Fitting a minibinder to a bacterial DUF4019 protein

A tryptophan on one of the target's helices faces the edge of a β-sheet, with a proline-rich loop across the site. The target is a bacterial DUF4019 domain-containing protein, and the binder is an 89-residue miniprotein. All structures and outcomes here come from computation, with no affinity ever measured.

Target sequence: MTVPSLRVSLMTSSLAACLAAALAAQAPVDTAAALRTADTVAHAWLALVDKGEIAKSWDEAALSFQLAVTKTKWTQLVVSARGPFEPFGARHQILARYTTDPPNAPPGQYVLLQYKTDVSGGRQVVETVVPTLDGKRGWRISGYFVRLEQ

Starting binder: MAVGYALSVTPDDGSGSILMVPPLKNEPDNPSEAIVQAADWILFMRTPDGRGSSRRARRARRALRRLRRRARREGMTPEEVLREVARIL

Modelled complex:
């Protein structure tokens, strides 16, 4: 007469199945959609900067970006850093990565983009752009830096 | 509250510039630390999700940790740090 052990096994299996079902019911992040939207936002933002609409590029940046620098100071930095390379020309994406747990940053939704970009004098630079999901405002730029390729 | 860090570094040789570092848990104390933290972001981008972490990636992470310590100890300029980061990445 071995009656109780079978019921314990069934209950254990049922509990594991319930937990798995609950986890599976969470809405998944659509990474492909995030990557597409972030790339679109990055190109639109870069177009502002390339056209010299620097004040507007600040207005449309993420809150963390806006808290880090004044609009006036951002304009000065852009002129200083990008001026030697202008004009910025054809841009080719070389990397795109989605993450929710980036190094040294709070959890959130981030897309890391790198472009190889033609600049003055037949040179190329690598541009890194970091869109983030900025609450109700949607995807906004939180990081941007550039380095000479060659 | 996490806040970005804005700077520009334009060495004479045109080796690179940094404009805005993304939000950081540990706000950098100075421009050189901000550059090292930006390098952490780039290395993260180029390293797969940790599966099969390569010997090259592990060496680069160790080199960045050493550079961070050296930059603090020796008071390295942002230009010096940016050049070392470029060599590591």
């Amino acid at each position: 007469m071995t009656v109780p052990s079978l019921r314990v096994s069934l209950m254990t299996s049922s509990l594991a199945a319930c937990l798995a079902a609950a986890l599976a019911a969470q809405a998944p992040v659509d990474t492909a959609a995030a990557l597409r939207t972030a790339d679109t936002v990055a190109h639109a933002w870069l177009a502002l900067v390339d056209k010299g609409e620097i004040a507007k590029s600040w207005d449309e940046a993420a809150l963390s970006f806006q808290l880090a620098v004044t609009k006036t100071k951002w304009t000065q930095l852009v002129v200083s850093a990008r001026g030697p390379f202008e004009p910025f020309g054809a841009r080719h994406q070389i990397l795109a990565r989605y993450t929710t747990d980036p190094p040294n940053a709070p959890p959130g939704q981030y897309v890391l983009l790198q472009y190889k970009t033609d600049v003055s004098g037949g040179r190329q630079v690598v541009e890194t752009v970091v869109p983030t999901l900025d609450g109700k405002r949607g995807w906004r730029i939180s990081g941007y830096f550039v380095r000479l390729e060659q | 509250m996490a806040v970005g860090y804005a700077l520009s570094v334009t060495p004479d040789d045109g080796s690179g510039s940094i404009l805005m570092v993304p939000p950081l848990k540990n706000e950098p104390d100075n421009p050189s630390e901000a550059i090292v933290q930006a390098a952490d972001w780039i290395l993260f981008m180029r390293t797969p999700d940790g599966r099969g972490s390569s010997r090259r990636a592990r060496r680069a992470r160790r080199a960045l940790r050493r550079l961070r310590r050296r930059a603090r100890r020796e008071g390295m300029t942002p230009e010096e740090v940016l050049r070392e980061v470029a060599r590591i990445l």

Each step mutates the reference, the best binder so far. Mutated residues are the binder's, and the residues they touch are the target's.

What does proline 22 to phenylalanine do? The proline, in the binder's second strand, rests on Val130 and Gly143. The predicted effect is strongly positive, and this becomes the reference. The new ring keeps Val130 and reaches Phe145. Aromatic packing probably helps, as may a backbone better suited to a strand.

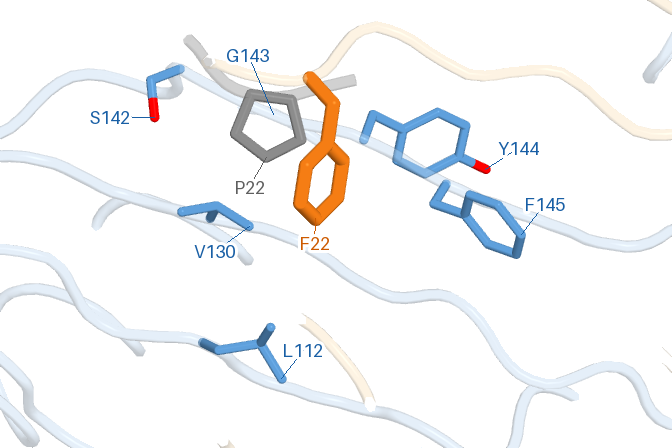
Proline 22 to phenylalanine near Val130 and Phe145, with the old side chain gray, the new one orange and target residues blue. Only one of the repeated predictions is pictured each time, with dashes for its possible hydrogen bonds; a bond that most other predictions lack is treated as absent in the text.

How does valine 21 to tyrosine fare next door? The valine packs against Phe65 and Trp74 and forms a backbone hydrogen bond with Tyr144. The mutation is computed to be highly unfavorable. Tyrosine loses all of this and only grazes Ser142, suggesting that it is too large for the space.

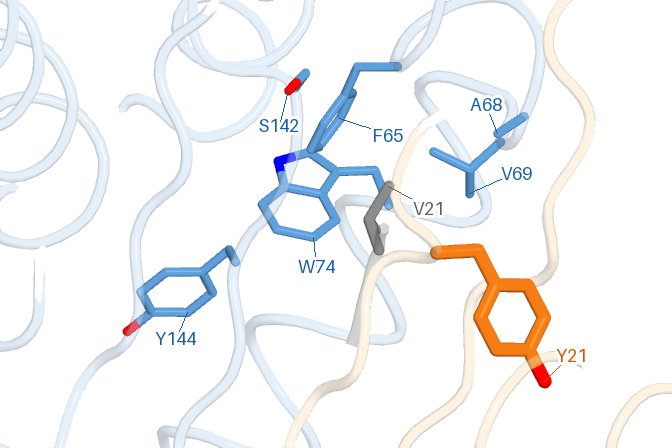
Valine 21 to tyrosine among Phe65, Trp74, Ser142 and Tyr144.

What about alanine 86 to glycine, in the third helix? The alanine leans on Arg147. The score is essentially unchanged. Glycine hardly reaches the arginine, but the binder's Leu82 now does, perhaps compensating.

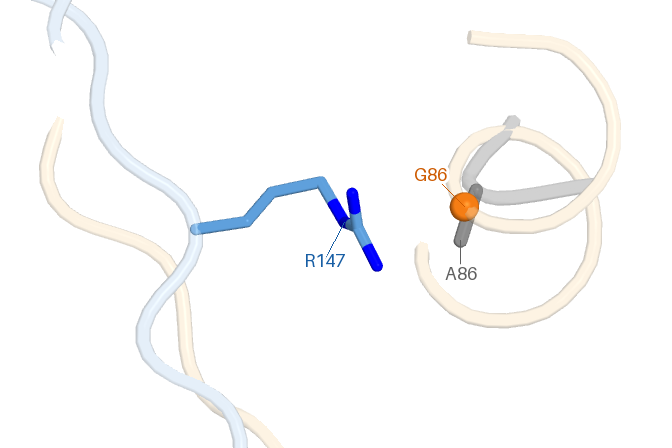
Alanine 86 to glycine beside Arg147.

What comes of combining alanine 2 to tyrosine, serine 17 to valine and leucine 24 to valine? The alanine touches Pro106, the serine's backbone bonds to Leu148, and the leucine skims Asn104 through Pro106. The trio is expected to reduce affinity. Tyr2 finds no steady partner, Val17 trades the bond for Ala81 and Phe85, and Val24 still only skims. The lost bond may matter, but the blame cannot be divided.

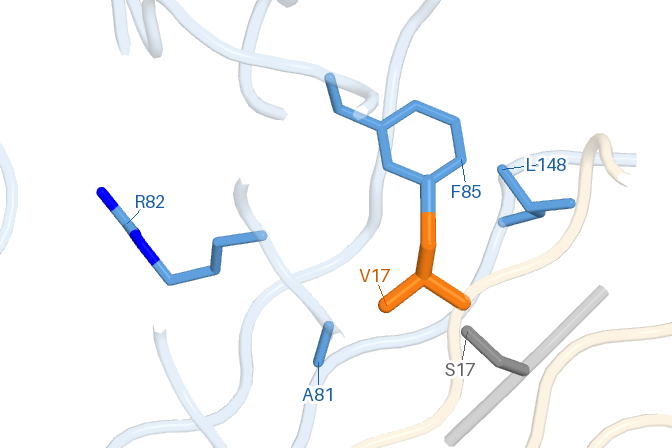
Serine 17 to valine near Ala81, Phe85 and Leu148.

And serine 17 to proline with isoleucine 18 to alanine and glutamine 37 to leucine? The serine bonds to Leu148, the isoleucine packs on Phe145, and the glutamine, in the first helix, touches and hydrogen-bonds to Asn104. This design is superior by the score and becomes the reference. Pro17 meets Ala81, Ala18 makes little contact, and Leu37 stays against Asn104. The binder shifts, drawing its Pro23, Leu24 and Asp40 against the target's Pro103–Ala105 loop while its Phe22 leaves Val130. That closer fit to the loop may explain the gain, which belongs to the mutations jointly.

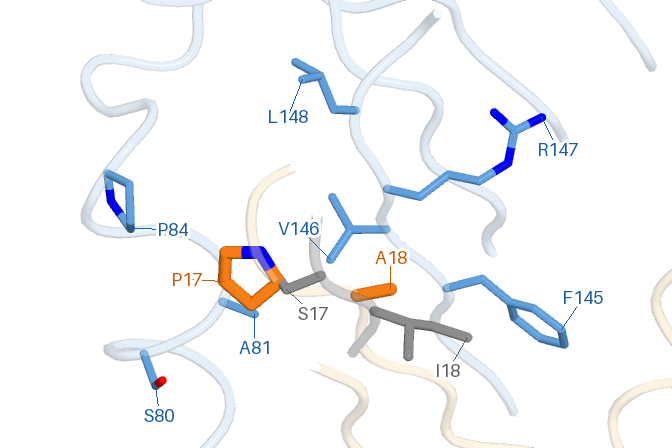
Serine 17 to proline and isoleucine 18 to alanine, near Ala81, Phe145 and Leu148.

Does serine 8 to alanine matter? This first-strand serine only brushes Leu77. The predicted effect is neutral. Alanine picks up a backbone hydrogen bond to the target's Ser9, outside the main site, and the hydroxyl appears dispensable.

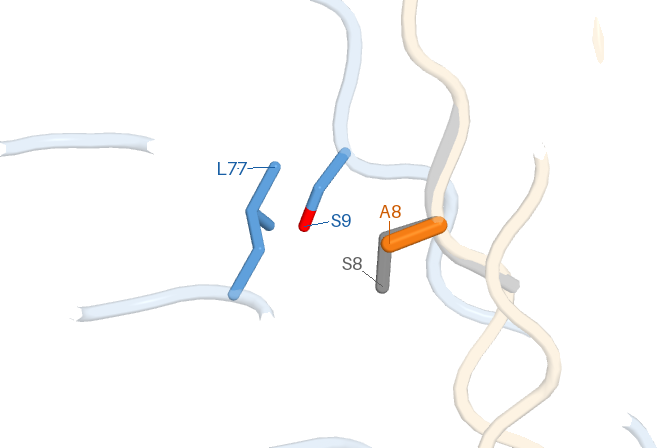
Serine 8 to alanine near the target's Ser9 and Leu77, with the old binder laid onto the new pose.

How do alanine 2 to valine, leucine 24 to histidine and leucine 37 to asparagine work together? The alanine sits on Pro106 and both leucines on Asn104. The predicted effect is strongly negative. Val2 adds Ser64 and His24 keeps Asn104, but Asn37 nearly lets go, and the binder's Arg68 loses its hydrogen bond to Asn104. A looser hold on that residue is a plausible cause.

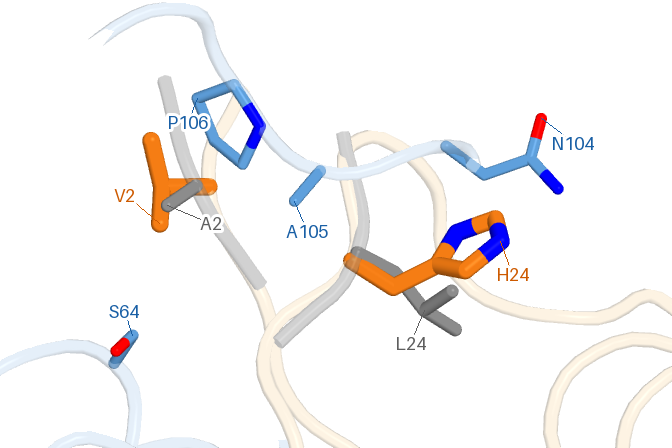
Alanine 2 to valine and leucine 24 to histidine near Ser64, Asn104 and Pro106, with the old binder laid onto the new pose.

What happens with leucine 19 to phenylalanine? The leucine nestles among Trp74, Leu77, Ala81 and Tyr144, its backbone bonded to Val146. The mutation is computed to be unfavorable. Phenylalanine keeps the same partners, so contacts do not explain the decline; a rigid ring may simply fit less comfortably.

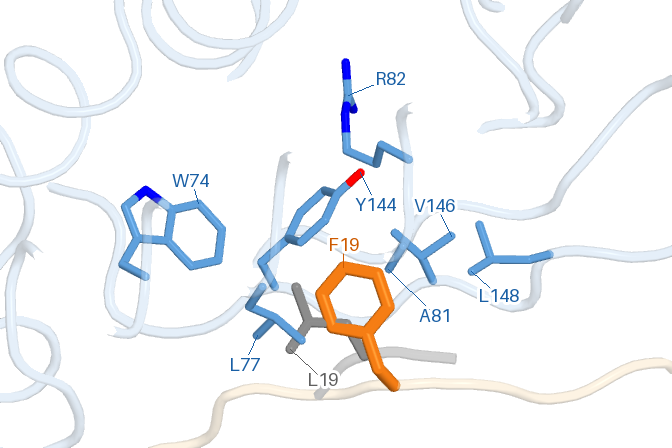
Leucine 19 to phenylalanine among Trp74, Leu77, Ala81 and Tyr144.

What follows from asparagine 26 to aspartate, tryptophan 41 to methionine and phenylalanine 44 to arginine? The asparagine has no steady contact, while both first-helix aromatics cover Pro102, Pro103 and Leu112, the tryptophan also reaching Val130 and Phe145. The score stays about level. Asp26 remains free, Met41 touches only Ala105 and Arg44 only Pro103. The binder shifts, and new contacts from its strands to Ser80, Val146 and Val69 may offset the losses.

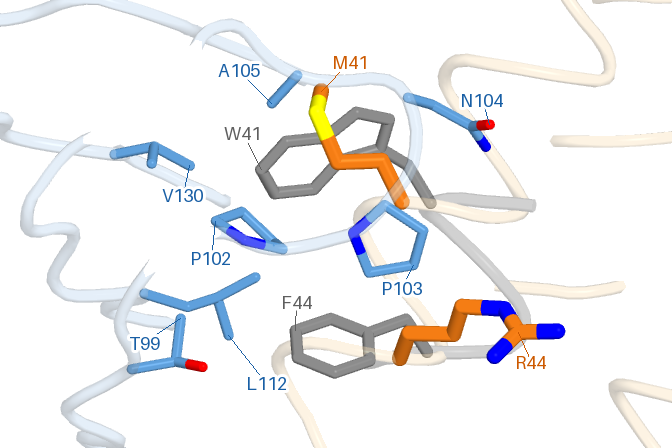
Tryptophan 41 to methionine and phenylalanine 44 to arginine, near Pro103, Ala105 and Leu112.

Does aspartate 12 to arginine register? This loop aspartate has no lasting contact with the target. Predicted affinity hardly moves. Arginine finds no partner either, so the reversed charge is probably too distant to count.

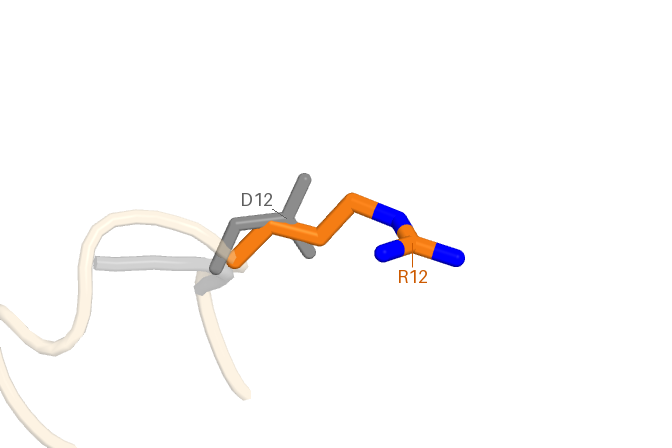
Aspartate 12 to arginine, with no target residue close enough to draw.

Where do valine 3 to threonine, valine 21 to leucine and leucine 24 to glutamine lead? The old residues respectively brush Ser64, pack on Phe65 and Trp74, and touch Asn104. The combination is far inferior by the score. In a shifted pose, Thr3 loses contact and Gln24 only skims the loop. Leu21 keeps Phe65 and its backbone bond but exchanges Trp74 for Ala68 and Val69. This hints again at limited room, though the mutation is not tested alone.

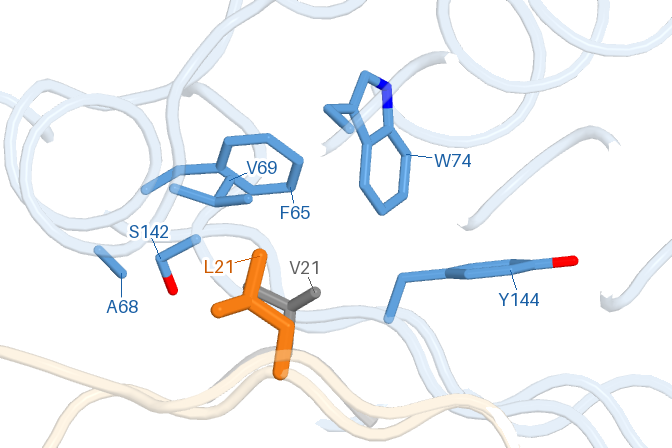
Valine 21 to leucine among Phe65, Ala68, Val69 and Trp74.

What about proline 23 to leucine, lysine 25 to glutamine and phenylalanine 44 to asparagine? The proline touches Ala105 and Ser142, the lysine lines Asn104 through Pro106, and the phenylalanine covers Thr99, Pro102, Pro103 and Leu112. The computed result is about even. As the binder shifts, Leu23 moves to Ser64, Ala68 and Pro106, Gln25 retains the lysine's backbone bond to Asn104, and Asn44 disengages. Gains at Ser80, Val146 and Val69 may again compensate.

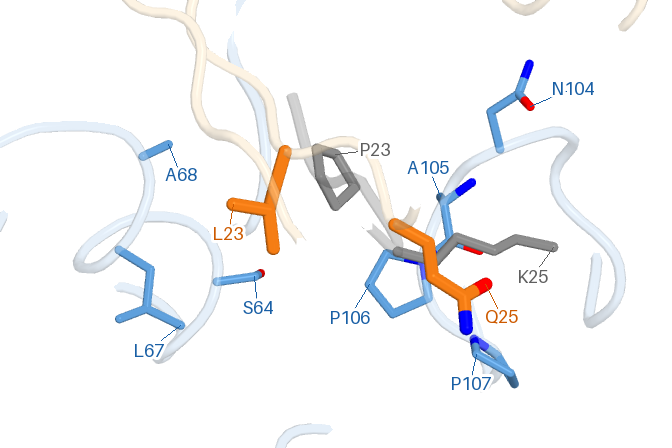
Proline 23 to leucine and lysine 25 to glutamine, near Ser64, Ala68, Asn104 and Pro106.

How does the target take proline 17 to lysine, leucine 19 to methionine and lysine 25 to aspartate? These positions touch Ala81, the Trp74 pocket and the Asn104 loop, respectively. The set is expected to reduce affinity. Lys17 adds hydrogen bonds to Ser80 and Leu148, Met19 reaches more of the pocket, and Asp25 keeps the old contacts. But the pose moves and the binder's Arg68 releases Asn104, which may help outweigh those additions.

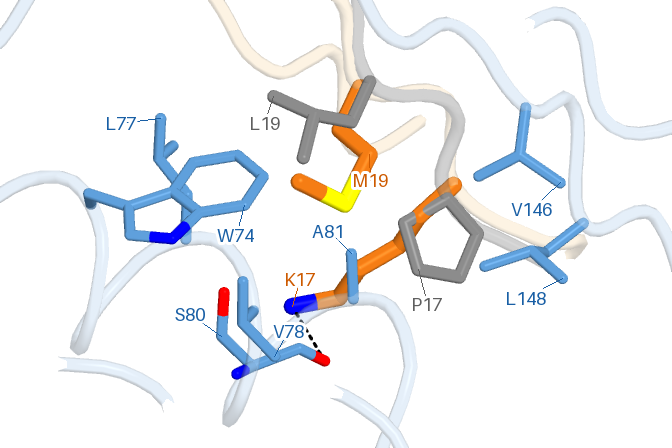
Leucine 19 to methionine and proline 17 to lysine, near Trp74, Ser80, Ala81 and Leu148.

What results from tyrosine 5 to phenylalanine, valine 21 to threonine and proline 48 to leucine? The tyrosine grazes Ala68, the valine sits against Phe65 and Trp74, and the proline grazes Arg97. Together they are computed to be very unfavorable. Phe5 changes little, and Leu48 engages Arg97 and Leu112 as the binder's Phe44 and Thr47 lose their bonds to Arg97. Thr21 keeps its packing and adds a hydrogen bond to Tyr144's backbone. Burying a hydroxyl among aromatics could be costly, but so could the rearrangement at Arg97.

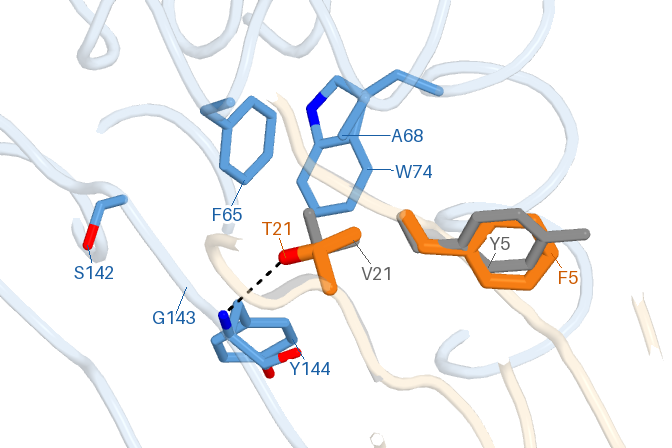
Valine 21 to threonine and tyrosine 5 to phenylalanine, near Phe65, Ala68, Trp74 and Tyr144.

What does proline 17 to leucine do alone? The loop proline touches just Ala81. The predicted effect is negative. Leucine adds Phe85 and Val146, but the binder shifts and gives up the contacts with Pro103 through Ala105 that arrived alongside the proline. Proline's rigidity may help hold that pose.

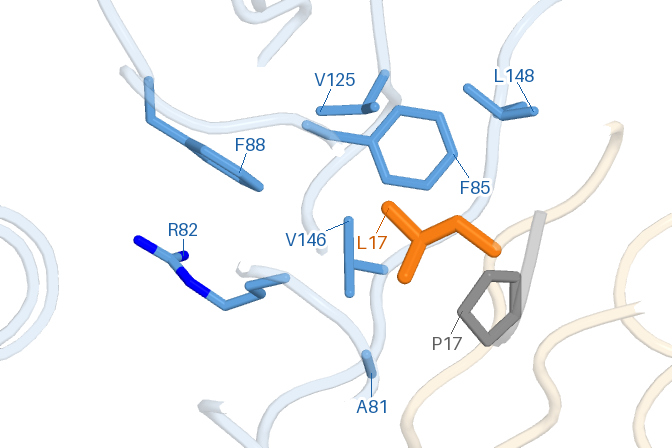
Proline 17 to leucine near Ala81, Phe85 and Val146.

Does aspartate 40 to glutamine make a difference? The first-helix aspartate touches Pro103 and hydrogen-bonds to Asn104. The two designs score alike. Glutamine drops Pro103 but keeps the bond, so the negative charge seems unnecessary.

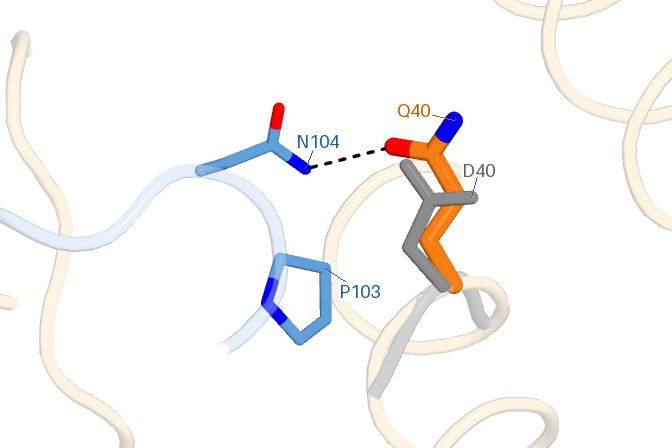
Aspartate 40 to glutamine beside Pro103 and Asn104.

And lysine 25 to arginine? The lysine lies along Asn104 through Pro106, its backbone bonded to Asn104. No real change in affinity is expected. Arginine packs less widely but keeps that bond and adds one to Ala105's backbone, apparently an even trade.

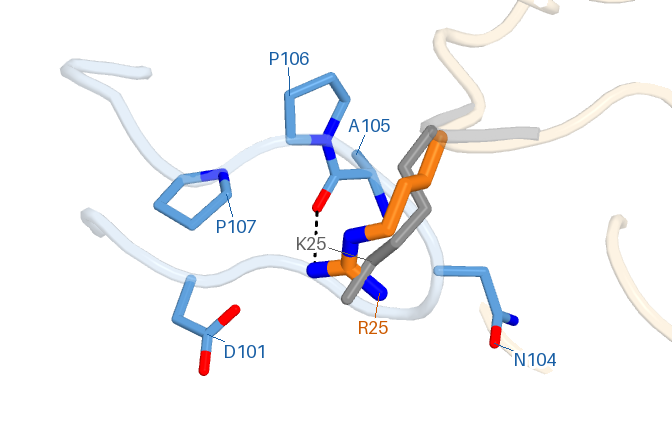
Lysine 25 to arginine beside Asn104, Ala105 and Pro106.

The best design overall carries proline 22 to phenylalanine, serine 17 to proline, isoleucine 18 to alanine and glutamine 37 to leucine. It is far superior to the start by the score, with a confidently predicted interface.

Final binder: MAVGYALSVTPDDGSGPALMVFPLKNEPDNPSEAIVLAADWILFMRTPDGRGSSRRARRARRALRRLRRRARREGMTPEEVLREVARIL

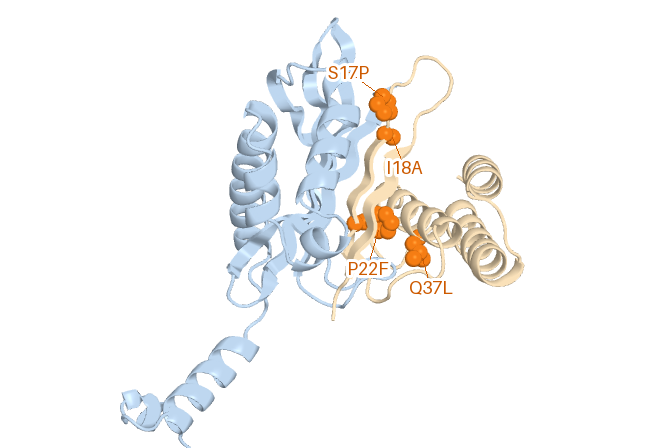
The final complex, with the target pale blue, the binder pale orange and side chains that differ from the start as orange spheres.

The predictions favor a binder strand paired with the target's Tyr144 and Val146, with side chains sized to their surroundings. On that strand they prefer leucine at 19 in the Trp74 pocket, a compact, nonpolar valine at 21 against Phe65 and Trp74, and phenylalanine at 22 on Phe145. Proline beats leucine at 17, just ahead of the strand.

They also favor holding the target's Asn104, with the binder's leucines 24 and 37 packed against it and hydrogen bonds from positions 25, 40 and 68. Positions 25 and 40 accept similar polar side chains. The binder's Trp41 and Phe44 make broad contacts, yet can be replaced in combinations that shift the pose. The changes to avoid are aromatic rings at 19 or 21 and, less certainly, leucine or threonine at 21 and polar replacements at 24 and 37.